# Shaping a nanobody against a bacterial thioesterase domain

How can a binder grip a surface where greasy and charged side chains sit side by side? Covering the nonpolar groups is rewarding, but covering a charge without giving it a partner is costly. That is the problem posed by this site, made of helices, a loop and a short strand, on a thioesterase domain-containing protein from unclassified Elusimicrobiota. The sequence shown may be only one domain of the protein.

Target sequence: MRRGGVPKSAAIPDKSLFKVRVPIQVRFRDTDAMGHINNAVYLSYLELARVRYFAAVADFKDHRDISFILARVEIDYRSPALLTDDLAVYIRTQSLGGAKFISEYLVLEEKTQRVVVTAETVQVCYDYERSAVTRLSPDLRAKIEALEGRKF

Starting nanobody (VHH): DVQLVESGGGSVQAGGSLRLSCAASGRDFFIAGMAWFRQAPGKEREFVVAIYLILGRTSYADSVKGRFTISVDNAKDTVYLQMNSLKPEDTAVYYCAARAVSYETFSIKYYWGLGTQVTVSS

Folding the sequences together gives this model.
């Protein structure tokens, strides 16, 4: 189905939907010549948030390194941010399949609650030794569902 | 890389107490969780307790609930295991483990200490 016209920005999600907050240490090297955080750098903040999200919910029984392939990013730059801003990434699971899942992000400036970025990513669990898609473990899936208060 | 150094092991009579420490050091990581495992001679390594630092949750093996307490000193990057009401079956090498996020590769890595001996005599 083809969408016509200028794409509509996604609605800003309610902060209360998010259980996981990831503080960001903004570095001087993150900023461009205009003093704003470079648009590409936000992708690294989202990646850190994904890894810390799964580090938060996984237990020590599953001691293998967790690997994902990022398949798609949708990102809206709502306002610029500066080196002196106090940024945090709020992350939740929007959709959780067997191997494919969608994460939702809200990046806030914490002093003012200004919305800096909203985003979604699609990622796939991957086994590099087999060069193949793999499934989330049942234990990890259950912990994500418990955290989010939803079955997917 | 993360290095984990355990201390506080030793010998104690049944009913006694010990406090283990695990100090984490290294560069370019964020520690997302810390845990203690133990291994008695001739047995597989078993989970004892974990603390999950992002959400502030703890998890204890049933065999140690009510007797062991995990705590963290954020200022020193150190986790402690207070072991009370020790029993001879608690005798084991106790290993500290960490689950860390590498800032360099954005991956989750698991690190283990070398272990500290706990011996509980009847």
């Amino acid at each position: 189905m083809r969408r016509g016209g200028v794409p509509k920005s996604a609605a800003i999600p309610d902060k209360s939907l998010f259980k996981v907050r990831v503080p960001i240490q903004v570095r001087f090297r993150d900023t461009d010549a205009m003093g704003h955080i470079n648009n590409a750098v936000y992708l690294s903040y989202l990646e850190l948030a994904r890894v810390r999200y799964f580090a938060a919910v996984a237990d020590f029984k599953d001691h293998r390194d967790i690997s994902f392939i990022l398949a798609r990013v949708e990102i809206d730059y709502r306002s610029p941010a500066l080196l002196t801003d106090d940024l945090a990434v709020y992350i939740r699971t929007q959709s959780l399949g067997g191997a494919k899942f969608i994460s939702e992000y809200l990046v806030l400036e914490e002093k003012t609650q200004r919305v800096v970025v909203t985003a979604e990513t699609v990622q796939v669990c991957y086994d590099y030794e087999r060069s193949a898609v793999t499934r989330l473990s049942p234990d990890l899936r259950a912990k994500i569902e418990a955290l989010e208060g939803r079955k997917f | 890389d993360v290095q984990l150094v355990e201390s506080g092991g030793g010998s104690v009579q049944a009913g006694g107490s010990l406090r283990l420490s695990c100090a984490a050091s290294g560069r370019d990581f964020f520690i997302a969780g810390m845990a203690w495992f133990r291994q008695a001679p001739g047995k597989e390594r078993e989970f004892v307790v974990a603390i999950y630092l992002i959400l502030g949750r703890t998890s204890y093996a049933d065999s140690v609930k009510g007797r062991f307490t995990i705590s963290v000193d954020n200022a020193k990057d150190t986790v402690y295991l207070q072991m009370n009401s020790l029993k001879p079956e608690d005798t084991a090498v106790y290993y500290c483990a960490a689950r860390a996020v590498s800032y360099e590769t954005f991956s989750i890595k698991y690190y283990w200490g070398l272990g500290t001996q706990v011996t509980v005599s009847s």

Every structure and every effect on binding here comes from computation, not measurement. Residues are numbered sequentially along each chain, without an antibody numbering scheme. Each mutant is made from, and compared with, the baseline, meaning the best design so far. Mutations are always in the binder.

## The side chains around the target's Phe60

What happens with p.Ala35Ser, which adds a hydroxyl in CDR1? The mutant is predicted to bind worse. Ala35 is one of several binder residues surrounding the ring of the target's Phe60, and with serine the complex cannot be modelled reliably. A polar group may be unwelcome beside that ring, though there are no trustworthy new contacts to confirm it.

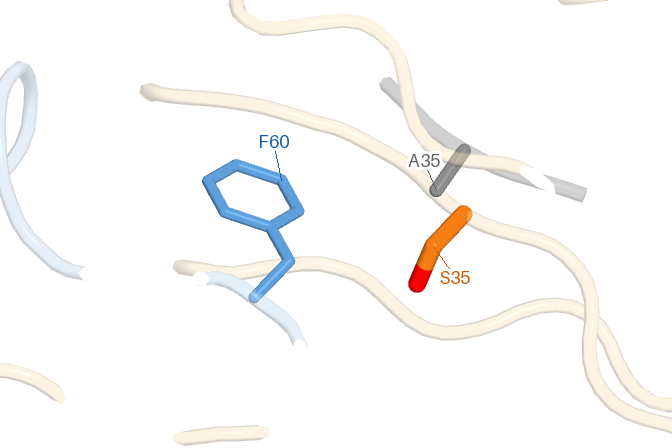
The p.Ala35Ser site beside target Phe60, with the old side chain in gray, the new one in orange and the target in blue. In every panel, a dashed line is a polar contact in that particular model; a bond that most other predictions lack is treated as absent in the text.

And if a hydroxyl is removed instead, with p.Tyr52Phe in CDR2? This mutant ranks lower. Tyr52 lies against the target's Asp59 and Phe60, whereas the phenylalanine version finds no dependable binding position. Since only the hydroxyl differs, it probably helps at this boundary between an acid and an aromatic ring.

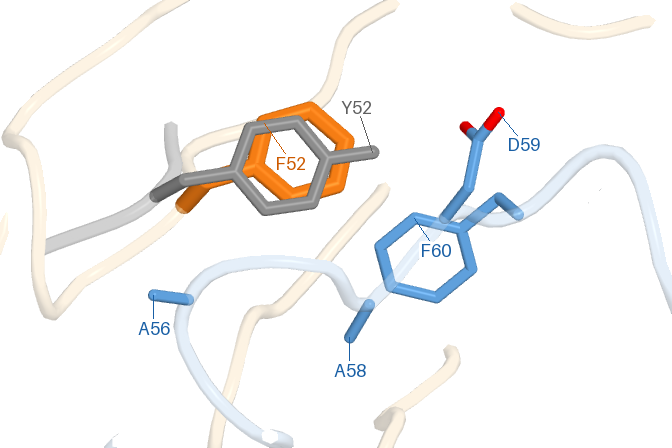
Close-up of p.Tyr52Phe with target Ala56, Ala58, Asp59 and Phe60.

How does p.Ala97Phe, at the base of CDR3, fare? It is expected to be a weaker binder. Ala97 already touches the target's Phe60 with just a methyl group, so a whole ring may crowd the space. The mutant's docking is too uncertain to show a clash directly.

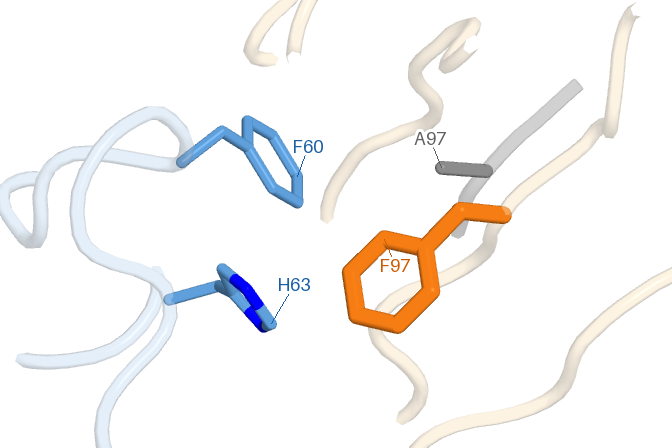
Close-up of p.Ala97Phe with target Phe60 and His63.

## The middle of CDR3

What follows from p.Phe106Gly, which strips away a side chain? The design is predicted to bind worse, and the starting sequence remains the baseline. Phe106 covers the target's Ser44, Glu47 and Leu48, and with glycine no convincing complex emerges. Either the lost surface or glycine's extra backbone freedom could be responsible.

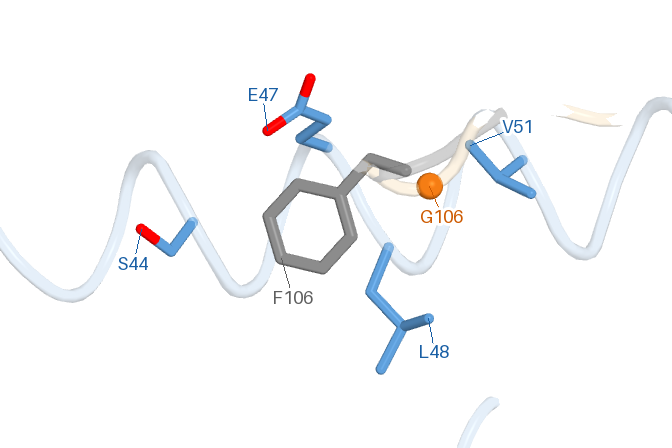
Close-up of p.Phe106Gly with target Ser44, Glu47, Leu48 and Val51.

What about p.Glu104Asn, which trades an acid for a shorter, neutral amide? This mutant ranks far higher and becomes the baseline. Neither residue makes lasting contact with the target, yet the whole binder shifts. Its Phe30 now reaches the target's Val51 and Ala55, while its Leu55 slips from Ala56 and its Arg99 gives up hydrogen bonds to the backbone of Ala55 and Ala58. Binder Arg57 also approaches target Lys143, a pairing of like charges.

These mixed changes do not explain so large a gain. Removing a negative charge may suit a site with several acids, or asparagine may favor a different shape of CDR3. From here on, comparisons start from the shifted arrangement.

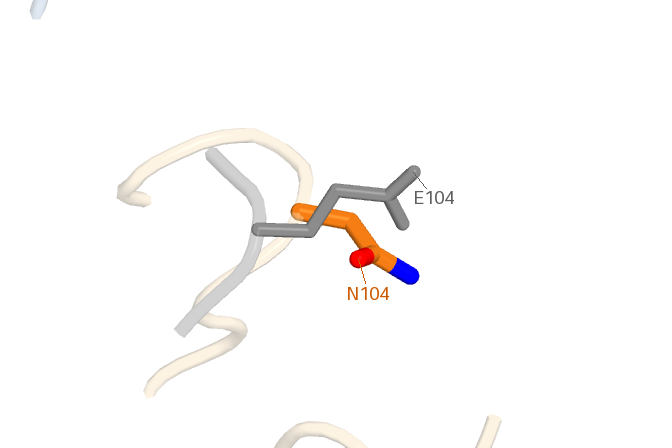
Close-up of p.Glu104Asn, with the old binder laid onto the new pose and no target residue near enough to draw.

What does an acid do next door, in p.Tyr103Asp? It is expected to make a weaker binder. Tyr103 rests on the target's Val51, while aspartate touches Leu48 and forms a salt bridge with Arg52. The binder moves again, gaining hydrogen bonds elsewhere, but its Phe30 leaves the target's Val51 and Ala55, and its Ile54 also leaves Ala55. The salt bridge apparently cannot repay the lost cover on this helix.

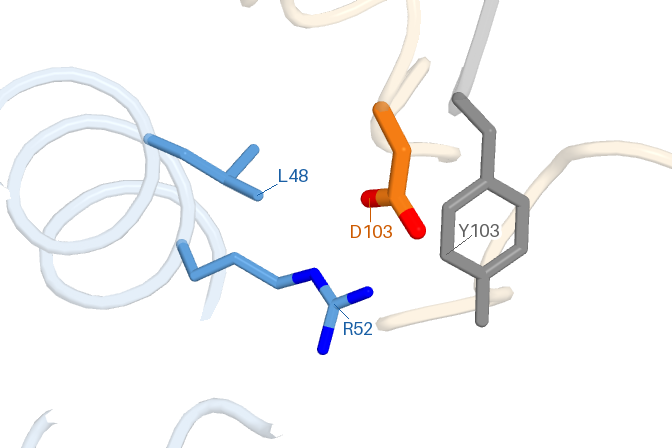
Close-up of p.Tyr103Asp with target Leu48 and Arg52, the old binder laid onto the new pose.

## The flanks of CDR3

How does the design respond to p.Ala97Gly? It ranks lower. The methyl contact with the target's Phe60 disappears, as does a salt bridge between binder Lys109 and target Asp65. Glycine may loosen the base of CDR3, which would account for an effect some way along the chain.

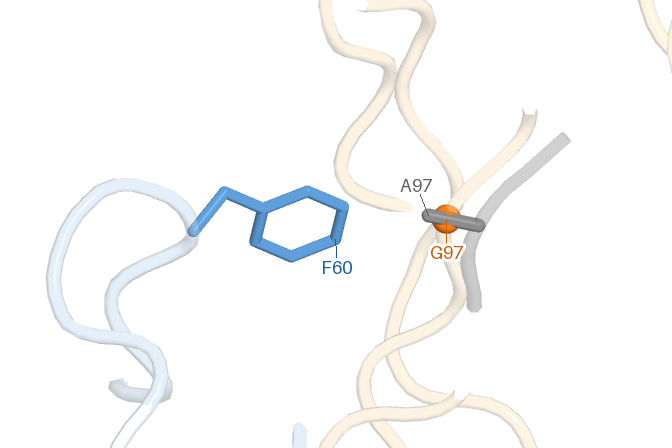
Close-up of p.Ala97Gly with target Phe60.

Then what of a longer, charged side chain, in p.Ala97Glu? This one is also predicted to bind worse. Glutamate keeps contact with the target's Phe60 and adds a hydrogen bond to His63. However, binder Arg99 loses its hydrogen bond to the backbone of target Arg64, and binder Val101 and Thr105 part from target Phe54 and Tyr128, respectively. Despite fresh contacts around the target's loop, accommodating an acid here seems to cost more than it returns.

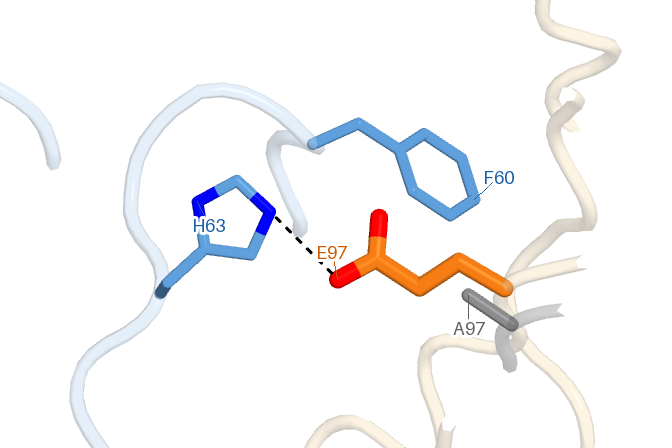
Close-up of p.Ala97Glu with target Phe60 and His63.

On the other flank, what comes of p.Ile108Tyr? A weaker binder is expected. Ile108 nestles against the target's Phe54 and Phe68, and its backbone hydrogen-bonds to that of Ile66. Tyrosine keeps the backbone bond and the Phe68 contact, reaches Leu140 and bonds to the backbone of Asp59, but abandons Phe54. Binder Ala97 also loses target Phe60. A compact aliphatic group seems to fit this hydrophobic spot better than a long ring.

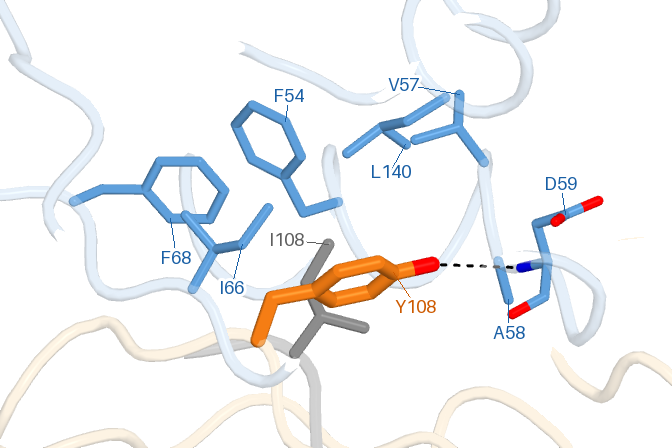
Close-up of p.Ile108Tyr with target Phe54, Val57, Ala58, Asp59, Ile66, Phe68 and Leu140.

What if both flanks change, with p.Ala97Ser + p.Tyr110Ser? The mutant ranks about level with the baseline and is not carried forward. Ser97 has no steady target contact. Tyr110 lies along the target's Phe60, Asp62 and His63, with hydrogen bonds to Phe60's backbone and, through its own backbone, to Asp65; Ser110 only grazes that loop. Binder Phe37 and Arg99 pick up target His63, which may compensate. The two mutations cannot be judged separately, but together they show that the tyrosine can be lost without a clear predicted penalty.

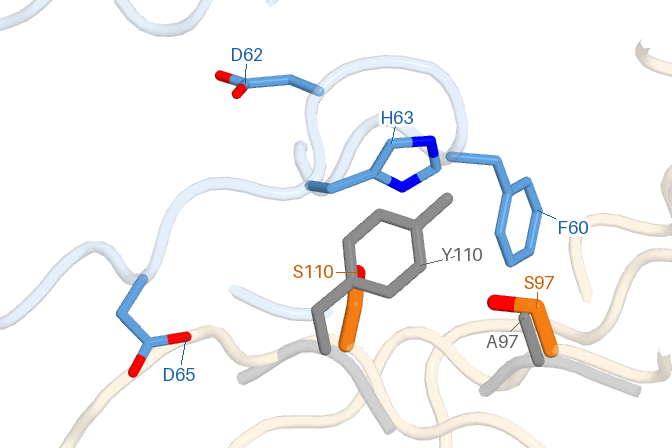
Close-up of p.Ala97Ser + p.Tyr110Ser with target Phe60, Asp62, His63 and Asp65.

## The face of the target's helix

Where does p.Phe30Met + p.Phe106Ser, replacing a ring in CDR1 and another in CDR3, leave the design? It is predicted to bind better, and both mutations enter the baseline. Flexible Met30 covers the same target residues as phenylalanine: Val51, Arg52 and Ala55. Phe106, which since the shift has a backbone hydrogen bond to target Phe68, gives way to a serine that touches Phe54. Binder Tyr52 gains a hydrogen bond to target Asp59, while Ala97 and Thr105 of the binder lose their contacts.

Neither mutation can claim the credit alone. Still, a ring at 106 is evidently dispensable in this setting, whatever lay behind the earlier glycine result.

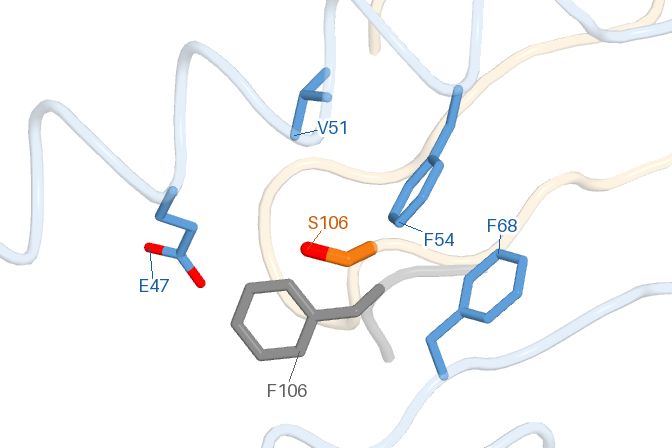
Close-up of p.Phe106Ser with target Glu47, Val51, Phe54 and Phe68.

How much does a swap of isomers, p.Leu55Ile in CDR2, matter? The mutant ranks far lower. Leu55 merely brushes the target's Ala56 and Leu147, and isoleucine actually sits more firmly against Ala56. Yet binder Met30 loses target Val51 and Ala55, and binder Val101 loses Phe54. Branching next to the backbone may alter how CDR2 sits, disturbing its neighbors on the helix.

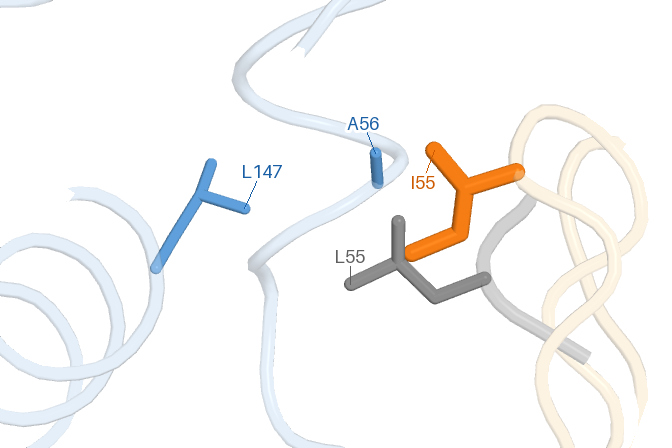
Close-up of p.Leu55Ile with target Ala56 and Leu147.

What does p.Tyr103Asp do on this newer baseline? Here it is expected to be a much weaker binder. Tyr103 now spans the target's Leu48 and Val51, while aspartate holds on to nothing, not even the earlier salt bridge. Binder Met30 also comes away from Val51 and Ala55. Both attempts suggest that this position serves best by covering nonpolar surface.

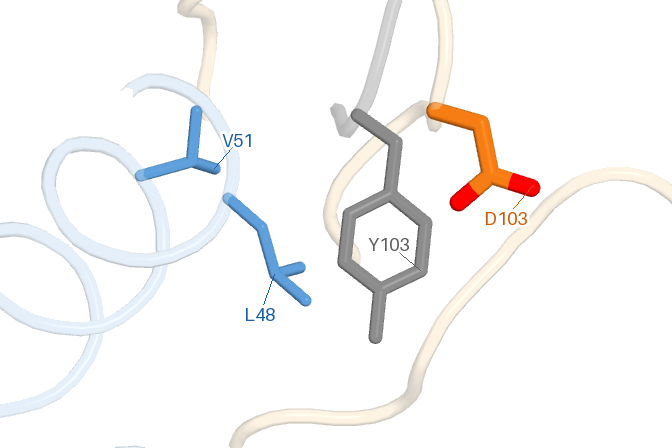
Close-up of p.Tyr103Asp with target Leu48 and Val51.

And a larger hydrophobic group in CDR2, with p.Ile54Trp? The design is predicted to bind far worse. Ile54 lies across the target's Arg52, Ala55 and Ala56. Tryptophan instead occupies Val51, Arg52 and Ala55, exactly the patch that binder Met30 loses as the complex rearranges. The large ring appears to displace a neighbor rather than add cover.

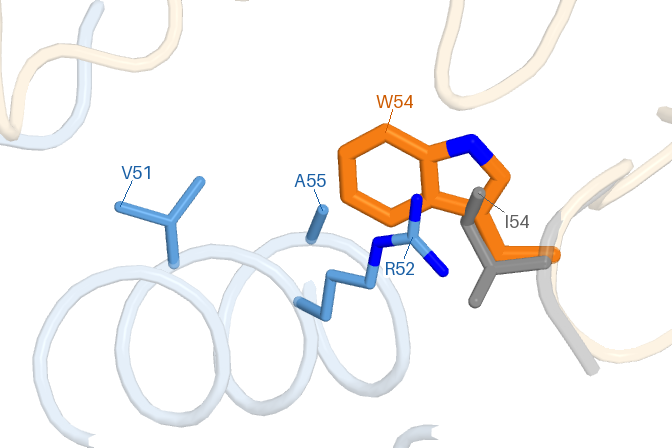
Close-up of p.Ile54Trp with target Val51, Arg52 and Ala55, the old binder laid onto the new pose.

## The target's loop near His63

What is the effect of p.Tyr110Ile in CDR3? This mutant ranks higher and becomes the baseline. Isoleucine keeps the tyrosine's contacts with the target's Phe60 and His63, although the hydrogen bonds to Phe60 and Asp65 go. Binder Phe37 gains target His63, Ala97 regains Phe60, and Arg99 meets Asp59. The smaller hydrophobic side chain probably lets its neighbors close in around the loop.

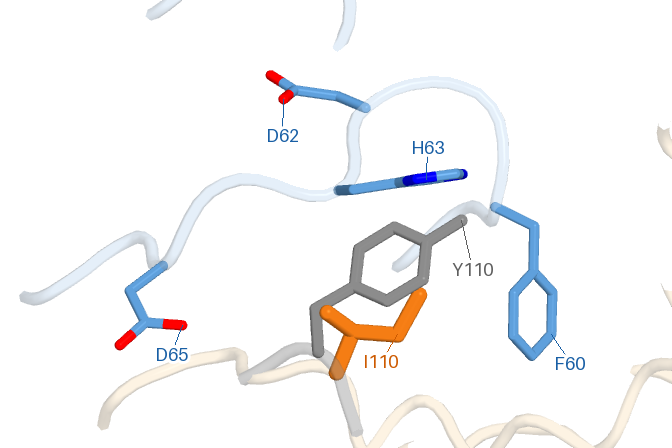
Close-up of p.Tyr110Ile with target Phe60, Asp62, His63 and Asp65.

## What this target wants

The best design overall carries p.Phe30Met + p.Glu104Asn + p.Phe106Ser + p.Tyr110Ile. It ranks far above the start, and its interface is predicted with confidence.

Final nanobody: DVQLVESGGGSVQAGGSLRLSCAASGRDFMIAGMAWFRQAPGKEREFVVAIYLILGRTSYADSVKGRFTISVDNAKDTVYLQMNSLKPEDTAVYYCAARAVSYNTSSIKIYWGLGTQVTVSS

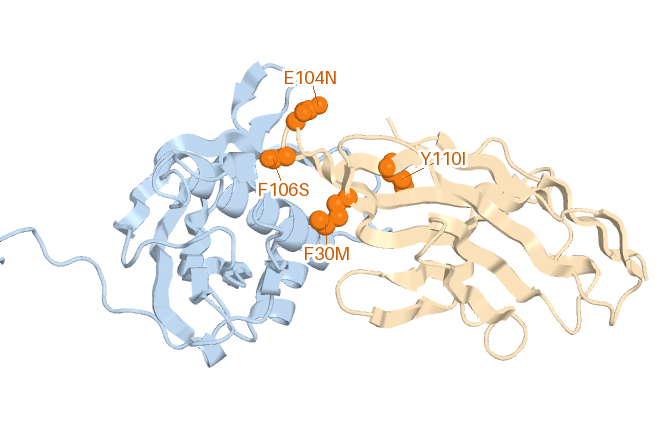
The whole final complex, with the target in pale blue, the binder in pale orange and the side chains that differ from the start as orange spheres.

The predictions favor a snug, largely nonpolar cradle for the target's Phe60 and His63: alanine at binder positions 35 and 97, Phe37, Ala50, tyrosine with its hydroxyl at 52, and isoleucine at 110. Binder Arg99 supplies hydrogen bonds to that loop's backbone.

Across the target's helix from Leu48 to Ala56, they favor hydrophobic side chains that share the surface without crowding: Met30, Ile54, Leu55, Val101 and Tyr103. Binder Ile108 fits against target Phe54 and Phe68 while pairing its backbone with Ile66. Position 104 prefers neutral asparagine to glutamate despite lacking steady contact, and 106 can be serine, at least alongside Met30.

The predictions argue against acids at 97 and 103, glycine at 97 and 106, large rings at 54, 97 and 108, serine at 35 and isoleucine at 55. On this target, a new hydrogen bond or salt bridge is not expected to pay off if it disturbs the surrounding hydrophobic fit.